# Antibody designs against a Domibacillus thioredoxin family protein

Target sequence: MKTVESILEYTAKPKSALYVYTSMCGTCQVAGKMLDVVEAMNTDVPLQRININYYEEIAHRFEIESVPCLLLFEQSVLKKKIYAFQSVPYIYEEIRSL

Starting Fv, numbered sequentially along each of VH and VL: VH: DVQLQESGPSLVKPSQTLSLTCSVTGDSVANDIWSWIRKFPGNRLEYMGFVFNPDYTFYNPSLKSRISITRDTSKNQYYLDLNSVTTEDTATYYCANGLLEYWGQGTLVTVSA VL: DIVLTQSPATLSVTPGNSVSLSCRASQSVGNAVHWYQQKSHESPRLLIKYASTLLSGIPSRFSGSGSGTDFTLSINSVETEDFGMYFCQQSYNDLFTFGGGTKLEIK

This is the structural model for those sequences.
């Protein structure tokens, strides 16, 4: 995904997850590793990752207050914003139950 | 509709390996994260760890060198192996899913000479 | 390790009265605290997840509140079937920990 338009088109899928991070963010590195584990599972929900520094419109549109942030969408509707990733079991359940 | 049932020996000698099986029905072992928990005499509960797949497990650091949690998707089972047991490992052992909503009935394992 | 301290250790109550059980975490755990009931010879039963969400099939006399470090399980009008052990558990990281429990017993 290279444009705001392509990101918004991606969120129009029946179910999608969008992970929002920035470079030089230690908590983003930890959250990203948790998502690596979840992606290794059978995923019926696609996951994409964006560096928010290149997509200010996305931050404003979805009112993203901090990173790391996981956004869960259902047919373009933002269903959940997750800032506290907690544990691998938590993130796995949030994604698969979308 | 998810059901879990522990099985294995009720008595293990010190220095041996405690090996338990959890049989899962109503869901595939491949589709969730699966946990072991134990309850000591005196009602203290301890989370032991989980398995997700062969390449990812989590173990309580207090057990790290002694514990192994594995699964067999063809049998729809997952397993606990706890090495080098002592009498302090005497407890009721429970299997559960990843967020501890579904629990097995528990099995008492006594470590005694 | 995140330590959960439950108080009181034992709570004696006459059926029909209301009670509150405390769980305090050694650091903030957001809303990631869950409450279990365990009766003699039974497995733990999840009552409340994420501080305040009542599980399906759990009587509405049970409720949970709190966030951060202080959490409360409340039982309005205790019934005889409610006596037993109650545990809190945190899931704020992969190393889940449990409180030491509160025994709810008949006065």
């Amino acid at each position: 995904m290279k444009t705001v338009e392509s990101i918004l088109e991606y969120t129009a899928k029946p179910k999608s997850a969008l992970y929002v991070y920035t470079s030089m963010c230690g908590t983003c590195q930890v959250a990203g590793k948790m998502l690596d584990v979840v992606e290794a599972m059978n995923t019926d929900v696609p996951l994409q990752r964006i560096n928010i520094n290149y997509y200010e419109e996305i931050a404003h549109r979805f009112e993203i207050e901090s990173v790391p942030c996981l956004l869960l969408f259902e047919q373009s509707v933002l269903k959940k914003k997750i800032y506290a990733f907690q544990s691998v079991p938590y993130i796995y359940e949030e994604i698969r139950s979308l | 509709d998810v059901q879990l049932q522990e099985s294995g020996p009720s008595l293990v000698k010190p220095s041996q390996t405690l090996s338990l099986t959890c049989s899962v029905t109503g869901d595939s072992v491949a589709n969730d994260i699966w946990s072991w928990i134990r309850k000591f005499p005196g009602n203290r509960l301890e989370y032991m760890g989980f398995v997700f797949n062969p390449d990812y497990t989590f173990y309580n650091p207090s057990l790290k060198s002694r514990i192994s949690i594995t699964r067999d998707t063809s049998k729809n089972q997952y397993y606990l192996d706890l090495n080098s047991v002592t009498t302090e490992d005497t407890a009721t052992y429970y299997c559960a899913n990843g967020l501890l909503e579904y629990w097995g009935q528990g099995t008492l394992v006594t470590v005694s000479a | 390790d995140i330590v959960l301290t439950q108080s009181p250790a034992t709570l004696s109550v006459t059926p029909g009265n209301s009670v509150s059980l405390s769980c305090r975490a050694s650091q903030s755990v957001g809303n990631a605290v869950h409450w279990y009931q365990q009766k003699s010879h039974e497995s733990p039963r999840l009552l409340i997840k994420y501080a305040s969400t009542l599980l399906s099939g759990i009587p509405s006399r049970f409720s949970g509140s709190g966030s951060g470090t202080d959490f409360t399980l409340s039982i309005n009008s205790v019934e005889t079937e409610d006596f037993g052990m109650y545990f809190c558990q945190q899931s704020y990281n992969d190393l889940f920990t449990f409180g030491g429990g509160t025994k709810l017993e008949i006065k």

All structures here are computer models, and the effects on binding are predicted from them rather than measured.

## Design 1

Problem: VH N31 makes backbone hydrogen bonds to target Y92 and R96, VH Y56 rests on target V37 and V88, and VL S91 grazes target Q86 and S87. Can VH N31W, VH Y56E and VL S91T be made without losing binding?

Solution: No, predicted binding drops sharply, and no reliable complex emerges. A charge beside two valines may be costly, but the three effects cannot be separated.

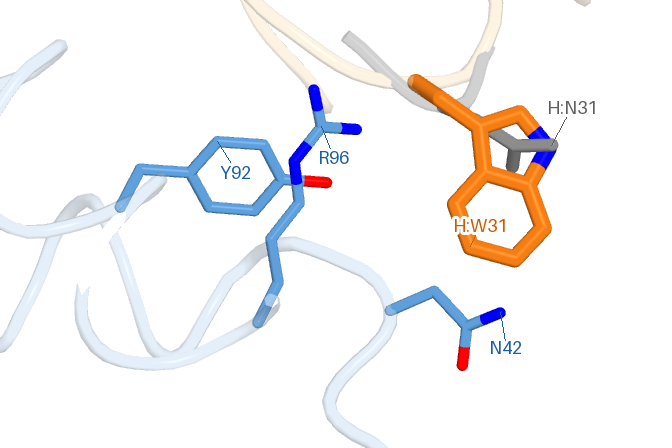
VH N31W overlaid on the parent pose near target Y92 and R96, with the old side chain gray, the new orange and the target blue. In every panel, a dashed line is a polar contact in that particular model; the text goes by what most predictions agree on, which may be fewer bonds.

## Design 2

Problem: VH Y56 lies against target V37 and V88. Does VH Y56W affect binding?

Solution: It seems to: modelled binding weakens greatly, leaving the antibody's placement uncertain. Tryptophan is still aromatic, so its bulk or the missing hydroxyl may be responsible.

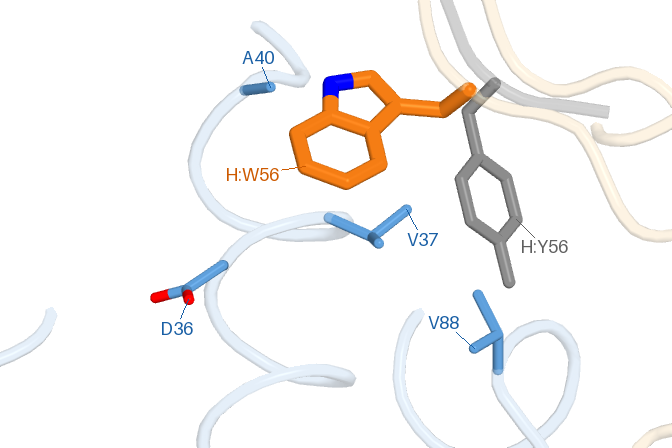
VH Y56W beside target V37, A40 and V88.

## Design 3

Problem: VL D94 contacts target V88 and hydrogen-bonds to its backbone. Does VL D94L enhance affinity over the parent sequence?

Solution: No, predicted affinity is greatly diminished, with no dependable binding mode. Leucine could suit a neighboring valine, but its side chain cannot hydrogen-bond, which probably matters more.

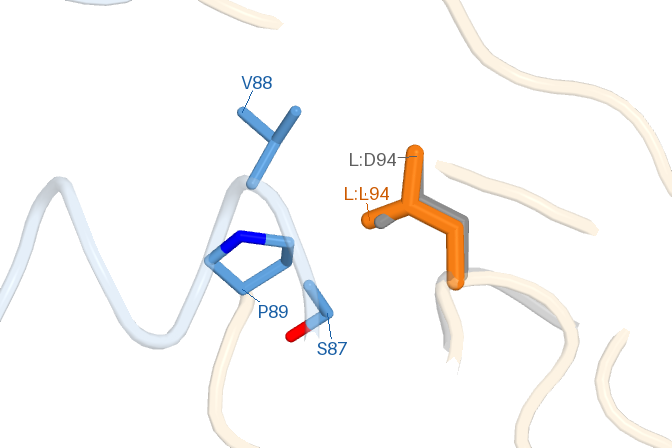
VL D94L overlaid on the parent pose near target S87, V88 and P89.

## Design 4

Problem: VH D32 forms a salt bridge with target R96. Is VH D32N harmful or helpful?

Solution: Helpful, by prediction, and this design becomes the parent sequence. The neutral amide gives up the salt bridge and only brushes target M41, Y92 and R96, so the contacts do not explain the gain.

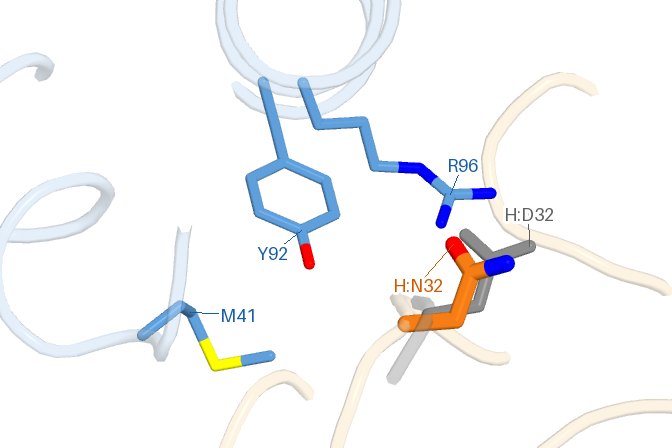
VH D32N near target M41, Y92 and R96.

## Design 5

Problem: VH F50 covers target V88 and P89, while VL D94 contacts target S87 and V88 and bonds to the latter's backbone. Is VH F50W with VL D94L worth pursuing?

Solution: No, it is expected to bind far worse, and no convincing complex forms. VL D94L is damaging alone in design 3 and could account for this.

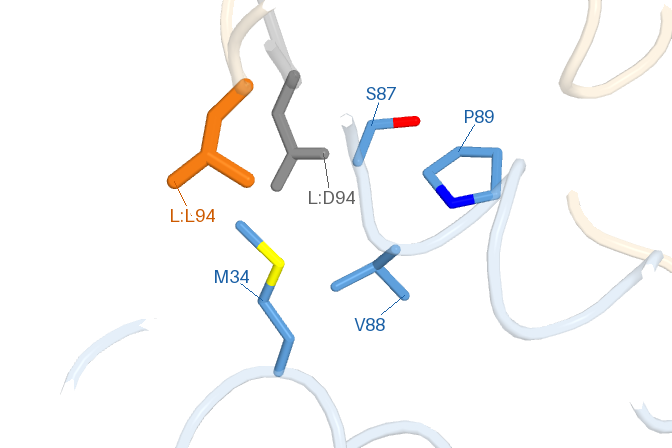
VL D94L beside target S87, V88 and P89.

## Design 6

Problem: VH N32 lightly touches target M41, Y92 and R96, and VL S91 and Y92 skim target Q86 and S87. Can VH N32Q, VL S91F and VL Y92F be introduced without sacrificing binding?

Solution: No, computed binding falls steeply, and the new contacts are uncertain. A ring replacing the small VL S91 may crowd the target loop, though that mutation is not tested alone.

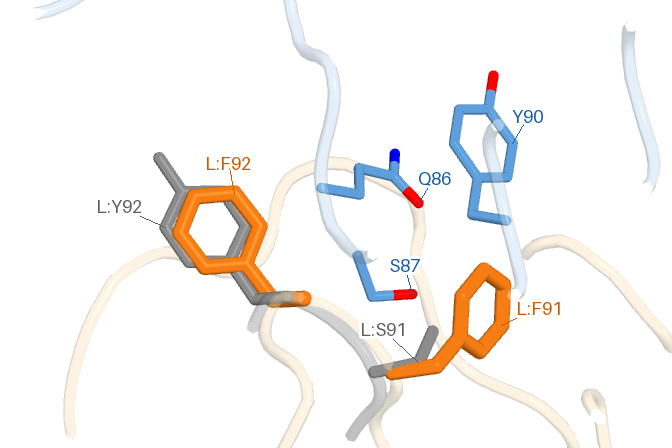
VL S91F and Y92F near target Q86, S87 and Y90.

## Design 7

Problem: VH N53 sits against target M41, and VL F96 against target P89. Do VH N53Q and VL F96L alter binding?

Solution: Apparently so: predicted binding is much weaker, without a settled pose. Aromatic rings stack well on proline, so losing one may hurt, as may the longer glutamine.

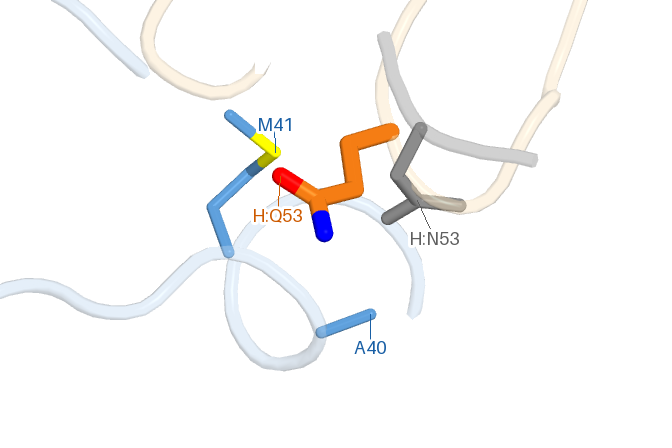
VH N53Q beside target A40 and M41.

## Design 8

Problem: VH F50 contacts target V88 and P89, VH L99 meets target P89 and E93, and VL N31 hydrogen-bonds to target Q86. Do VH F50L, VH L99F and VL N31Q raise affinity?

Solution: No, modelled affinity is far lower, and the antibody cannot be placed reliably. Reshaping two neighbors of target P89 may spoil the fit, and a longer amide may misalign the hydrogen bond.

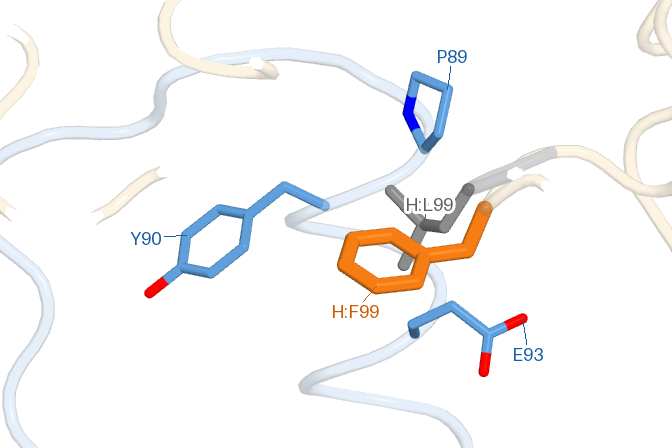
VH L99F near target P89, Y90 and E93.

## Design 9

Problem: VH F52 nestles among target V37, V38, M41, V88 and Y92, while VL D94 holds target S87 and V88. Is VH F52I with VL D94Y harmful or helpful?

Solution: Very harmful, in a prediction that yields no trustworthy interface. Losing either the widely contacting ring or the aspartate's bond to the target backbone could explain it.

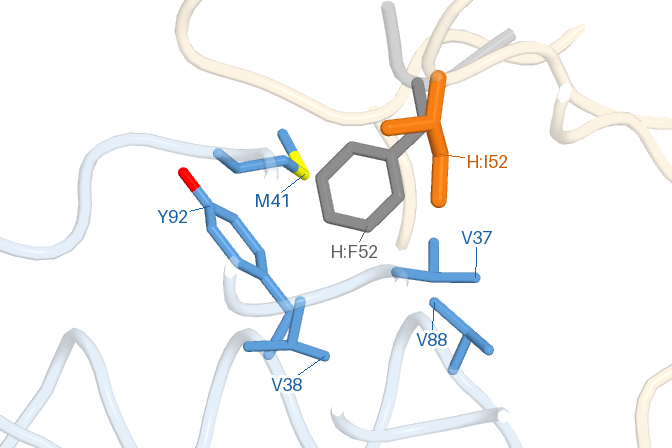
VH F52I among target V37, V38, M41, V88 and Y92.

## Design 10

Problem: VH D27 has no consistent target contact, VH N31 makes a backbone hydrogen bond to target Y92, and VL D94 engages target S87 and V88. Are VH D27I, VH N31D and VL D94Y worth pursuing together?

Solution: No, predicted binding is far worse, with no clear pose. As in designs 3, 5 and 9, replacing VL D94 is a likely cause.

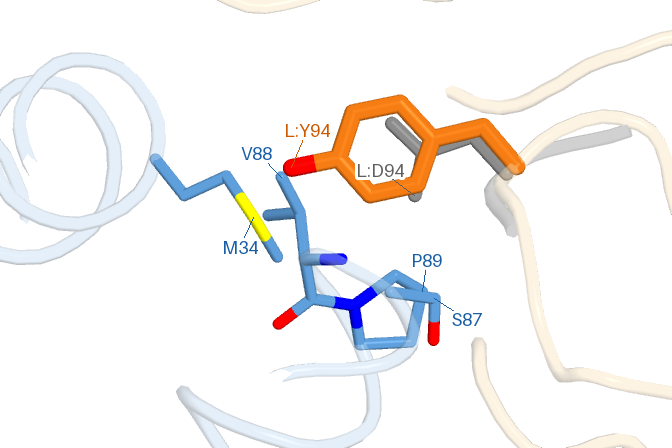
VL D94Y overlaid on the parent pose near target M34, S87 and V88.

## Design 11

Problem: VH G98 just reaches target P89. Can VH G98W be ordered without worrying about binding?

Solution: No, binding is expected to drop severely, and the model finds no secure placement. There is probably no room for tryptophan, or the loop may need glycine's backbone freedom.

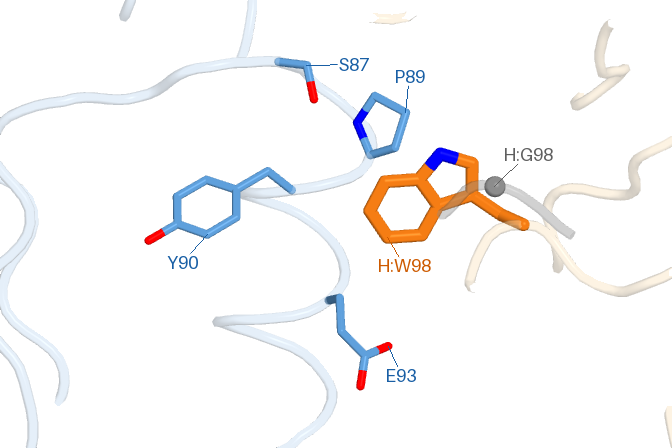
VH G98W near target P89, Y90 and E93.

## Design 12

Problem: VH A30 grazes target M41, VH F52 contacts target V37, V38, M41, V88 and Y92, and VH D55 has no lasting target partner. Do VH A30S, F52L and D55F affect binding?

Solution: They seem to: predicted binding weakens. VH S30 still grazes target M41, VH F55 finds no steady partner, and VH L99 gains target Y90. VH L52 keeps only target V37 and M41, suggesting that leucine covers too little of this hydrophobic patch.

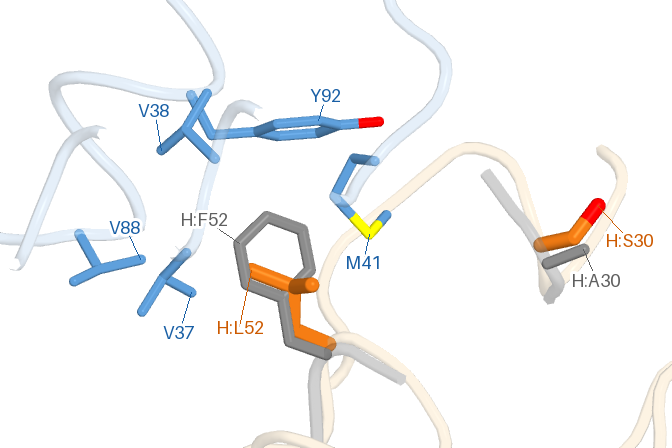
VH F52L and A30S near target V37, V38, M41, V88 and Y92.

## Design 13

Problem: VH A30 brushes target M41, VH N31 makes a backbone hydrogen bond to target Y92, and VL Y92 skims target Q86 and S87. Do VH A30P, VH N31R and VL Y92N enhance affinity?

Solution: Yes, computed affinity is enhanced, and all three enter the parent sequence. VH P30 and R31 keep the earlier contacts, and VL N92 skims only target Q86. VH N32 now hydrogen-bonds to target R96, and VH L99 reaches target Y90. Proline may stiffen CDR-H1 usefully, but no mutation can take sole credit.

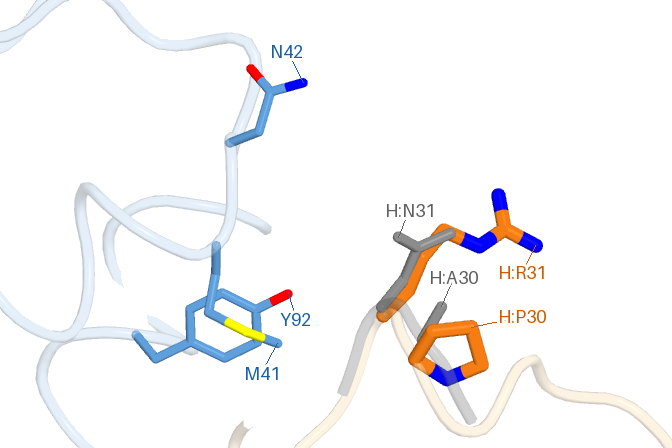
VH N31R and A30P beside target M41, N42 and Y92.

## Design 14

Problem: VH F50 covers target V88 and P89, VL N93 lightly touches target Q86 and S87, and VL D94 holds target S87 and V88. Are VH F50G, VL N93F and VL D94N harmful or helpful?

Solution: Strongly harmful in the model, which gives no reliable complex. Glycine probably leaves a cavity, and either VL mutation could disturb the grip on the target loop.

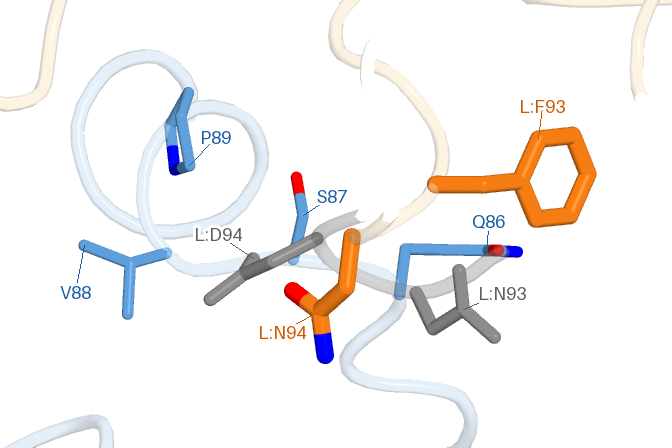
VL D94N and N93F near target Q86, S87 and V88.

## Design 15

Problem: VH R31 makes a backbone hydrogen bond to target Y92. Is the reversion VH R31N worth pursuing?

Solution: Not for binding, which is predicted to be about unchanged, so the parent sequence stays. The backbone bond persists, although VH N32 loses its bond to target R96 and VL D94 its contact with target S87. Design 13's gain therefore probably comes from VH A30P, VL Y92N or both.

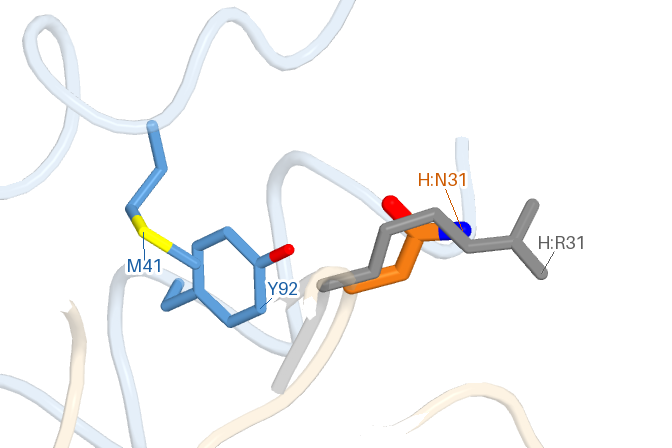
VH R31N beside target M41 and Y92.

## Design 16

Problem: VH F50 rests on target V88 and P89, and VL A32 on target Q86. Can VH F50I and VL A32T be made without losing binding?

Solution: No, predicted binding drops. VL T32 still meets target Q86, but VH I50 keeps only target P89. VL F96 trades target P89 for S87, VL N31 loses its bond to target Q86, and VL D94 no longer packs against target V88. The lost ring may support these neighbors, though the threonine could also displace them.

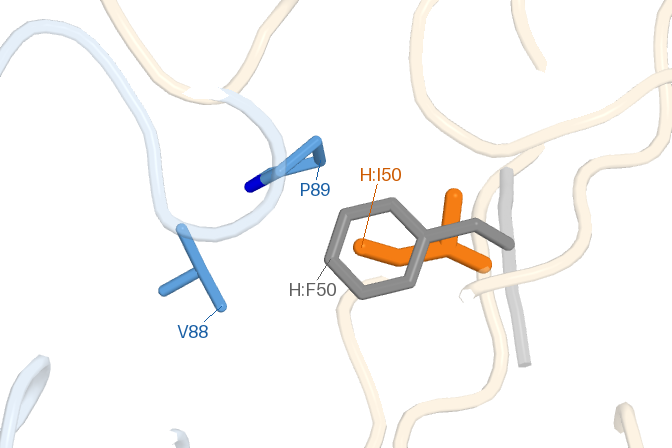
VH F50I beside target V88 and P89.

## Design 17

Problem: VH R31 has its backbone hydrogen bond to target Y92, and VL S91 grazes target Q86 and S87. Do VH R31S and VL S91G affect binding?

Solution: They seem to: predicted binding improves, and both mutations are kept. Both positions retain their contacts, while VL F96 gains target S87 and VH N32 loses its bond to target R96. Glycine may let CDR-L3 settle closer, though VH S31 could also contribute.

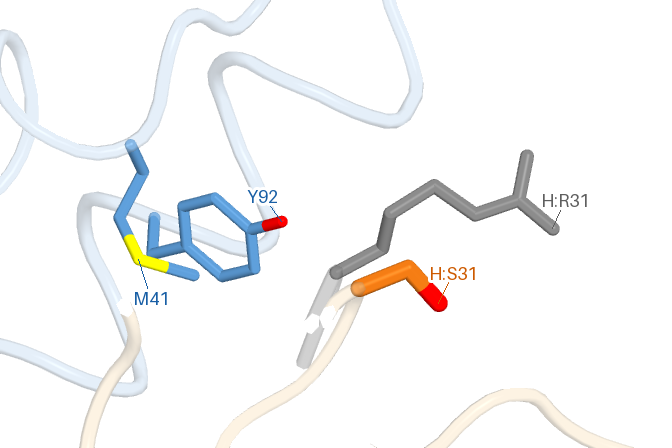
VH R31S beside target M41 and Y92.

## What the target wants

Design 17 is the best overall: VH: DVQLQESGPSLVKPSQTLSLTCSVTGDSVPSNIWSWIRKFPGNRLEYMGFVFNPDYTFYNPSLKSRISITRDTSKNQYYLDLNSVTTEDTATYYCANGLLEYWGQGTLVTVSA VL: DIVLTQSPATLSVTPGNSVSLSCRASQSVGNAVHWYQQKSHESPRLLIKYASTLLSGIPSRFSGSGSGTDFTLSINSVETEDFGMYFCQQGNNDLFTFGGGTKLEIK

It carries VH A30P, N31S and D32N with VL S91G and Y92N. Its interface is modelled with confidence, and its predicted binding is far better than that of the starting Fv.

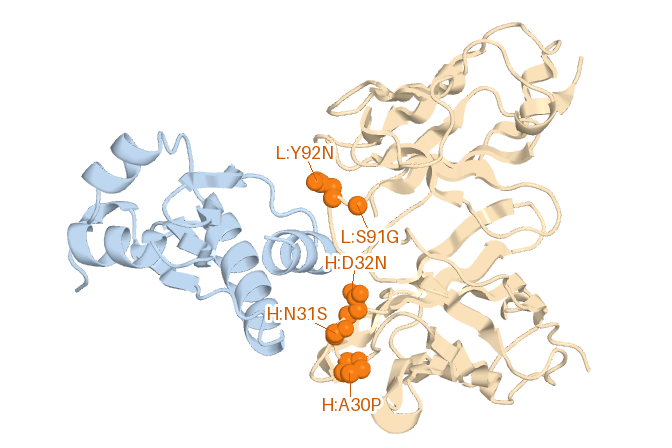
The final complex, with the target pale blue, the binder pale orange and side chains that differ from the start as orange spheres.

The predictions favor preserving the hydrophobic center. Phenylalanine suits VH 52, against target V37, V38, M41, V88 and Y92, and tyrosine suits VH 56, beside target V37. VH I33, F50 and L99 join VL F96 around target P89, while VH N53 meets target M41 and VL Y50 covers target Y90. Of these positions, only VH 56 is tested alone, and VH 33 and VL 50 are never varied.

Along the target loop, the models favor short polar partners: above all VL D94, bonded to the backbone of target V88, along with VL N31 and the backbone of VL N93, both bonded to target Q86.

Predicted gains come from around this core, with neutral asparagine at VH 32 and, in combination, proline at VH 30 and small residues at VH 31, VL 91 and VL 92. The backbone bond at VH 31 survives with asparagine, arginine or serine. The predictions argue against replacing VL D94, putting tryptophan at VH 56 or 98 and, less certainly, trading the central aromatic rings for smaller side chains.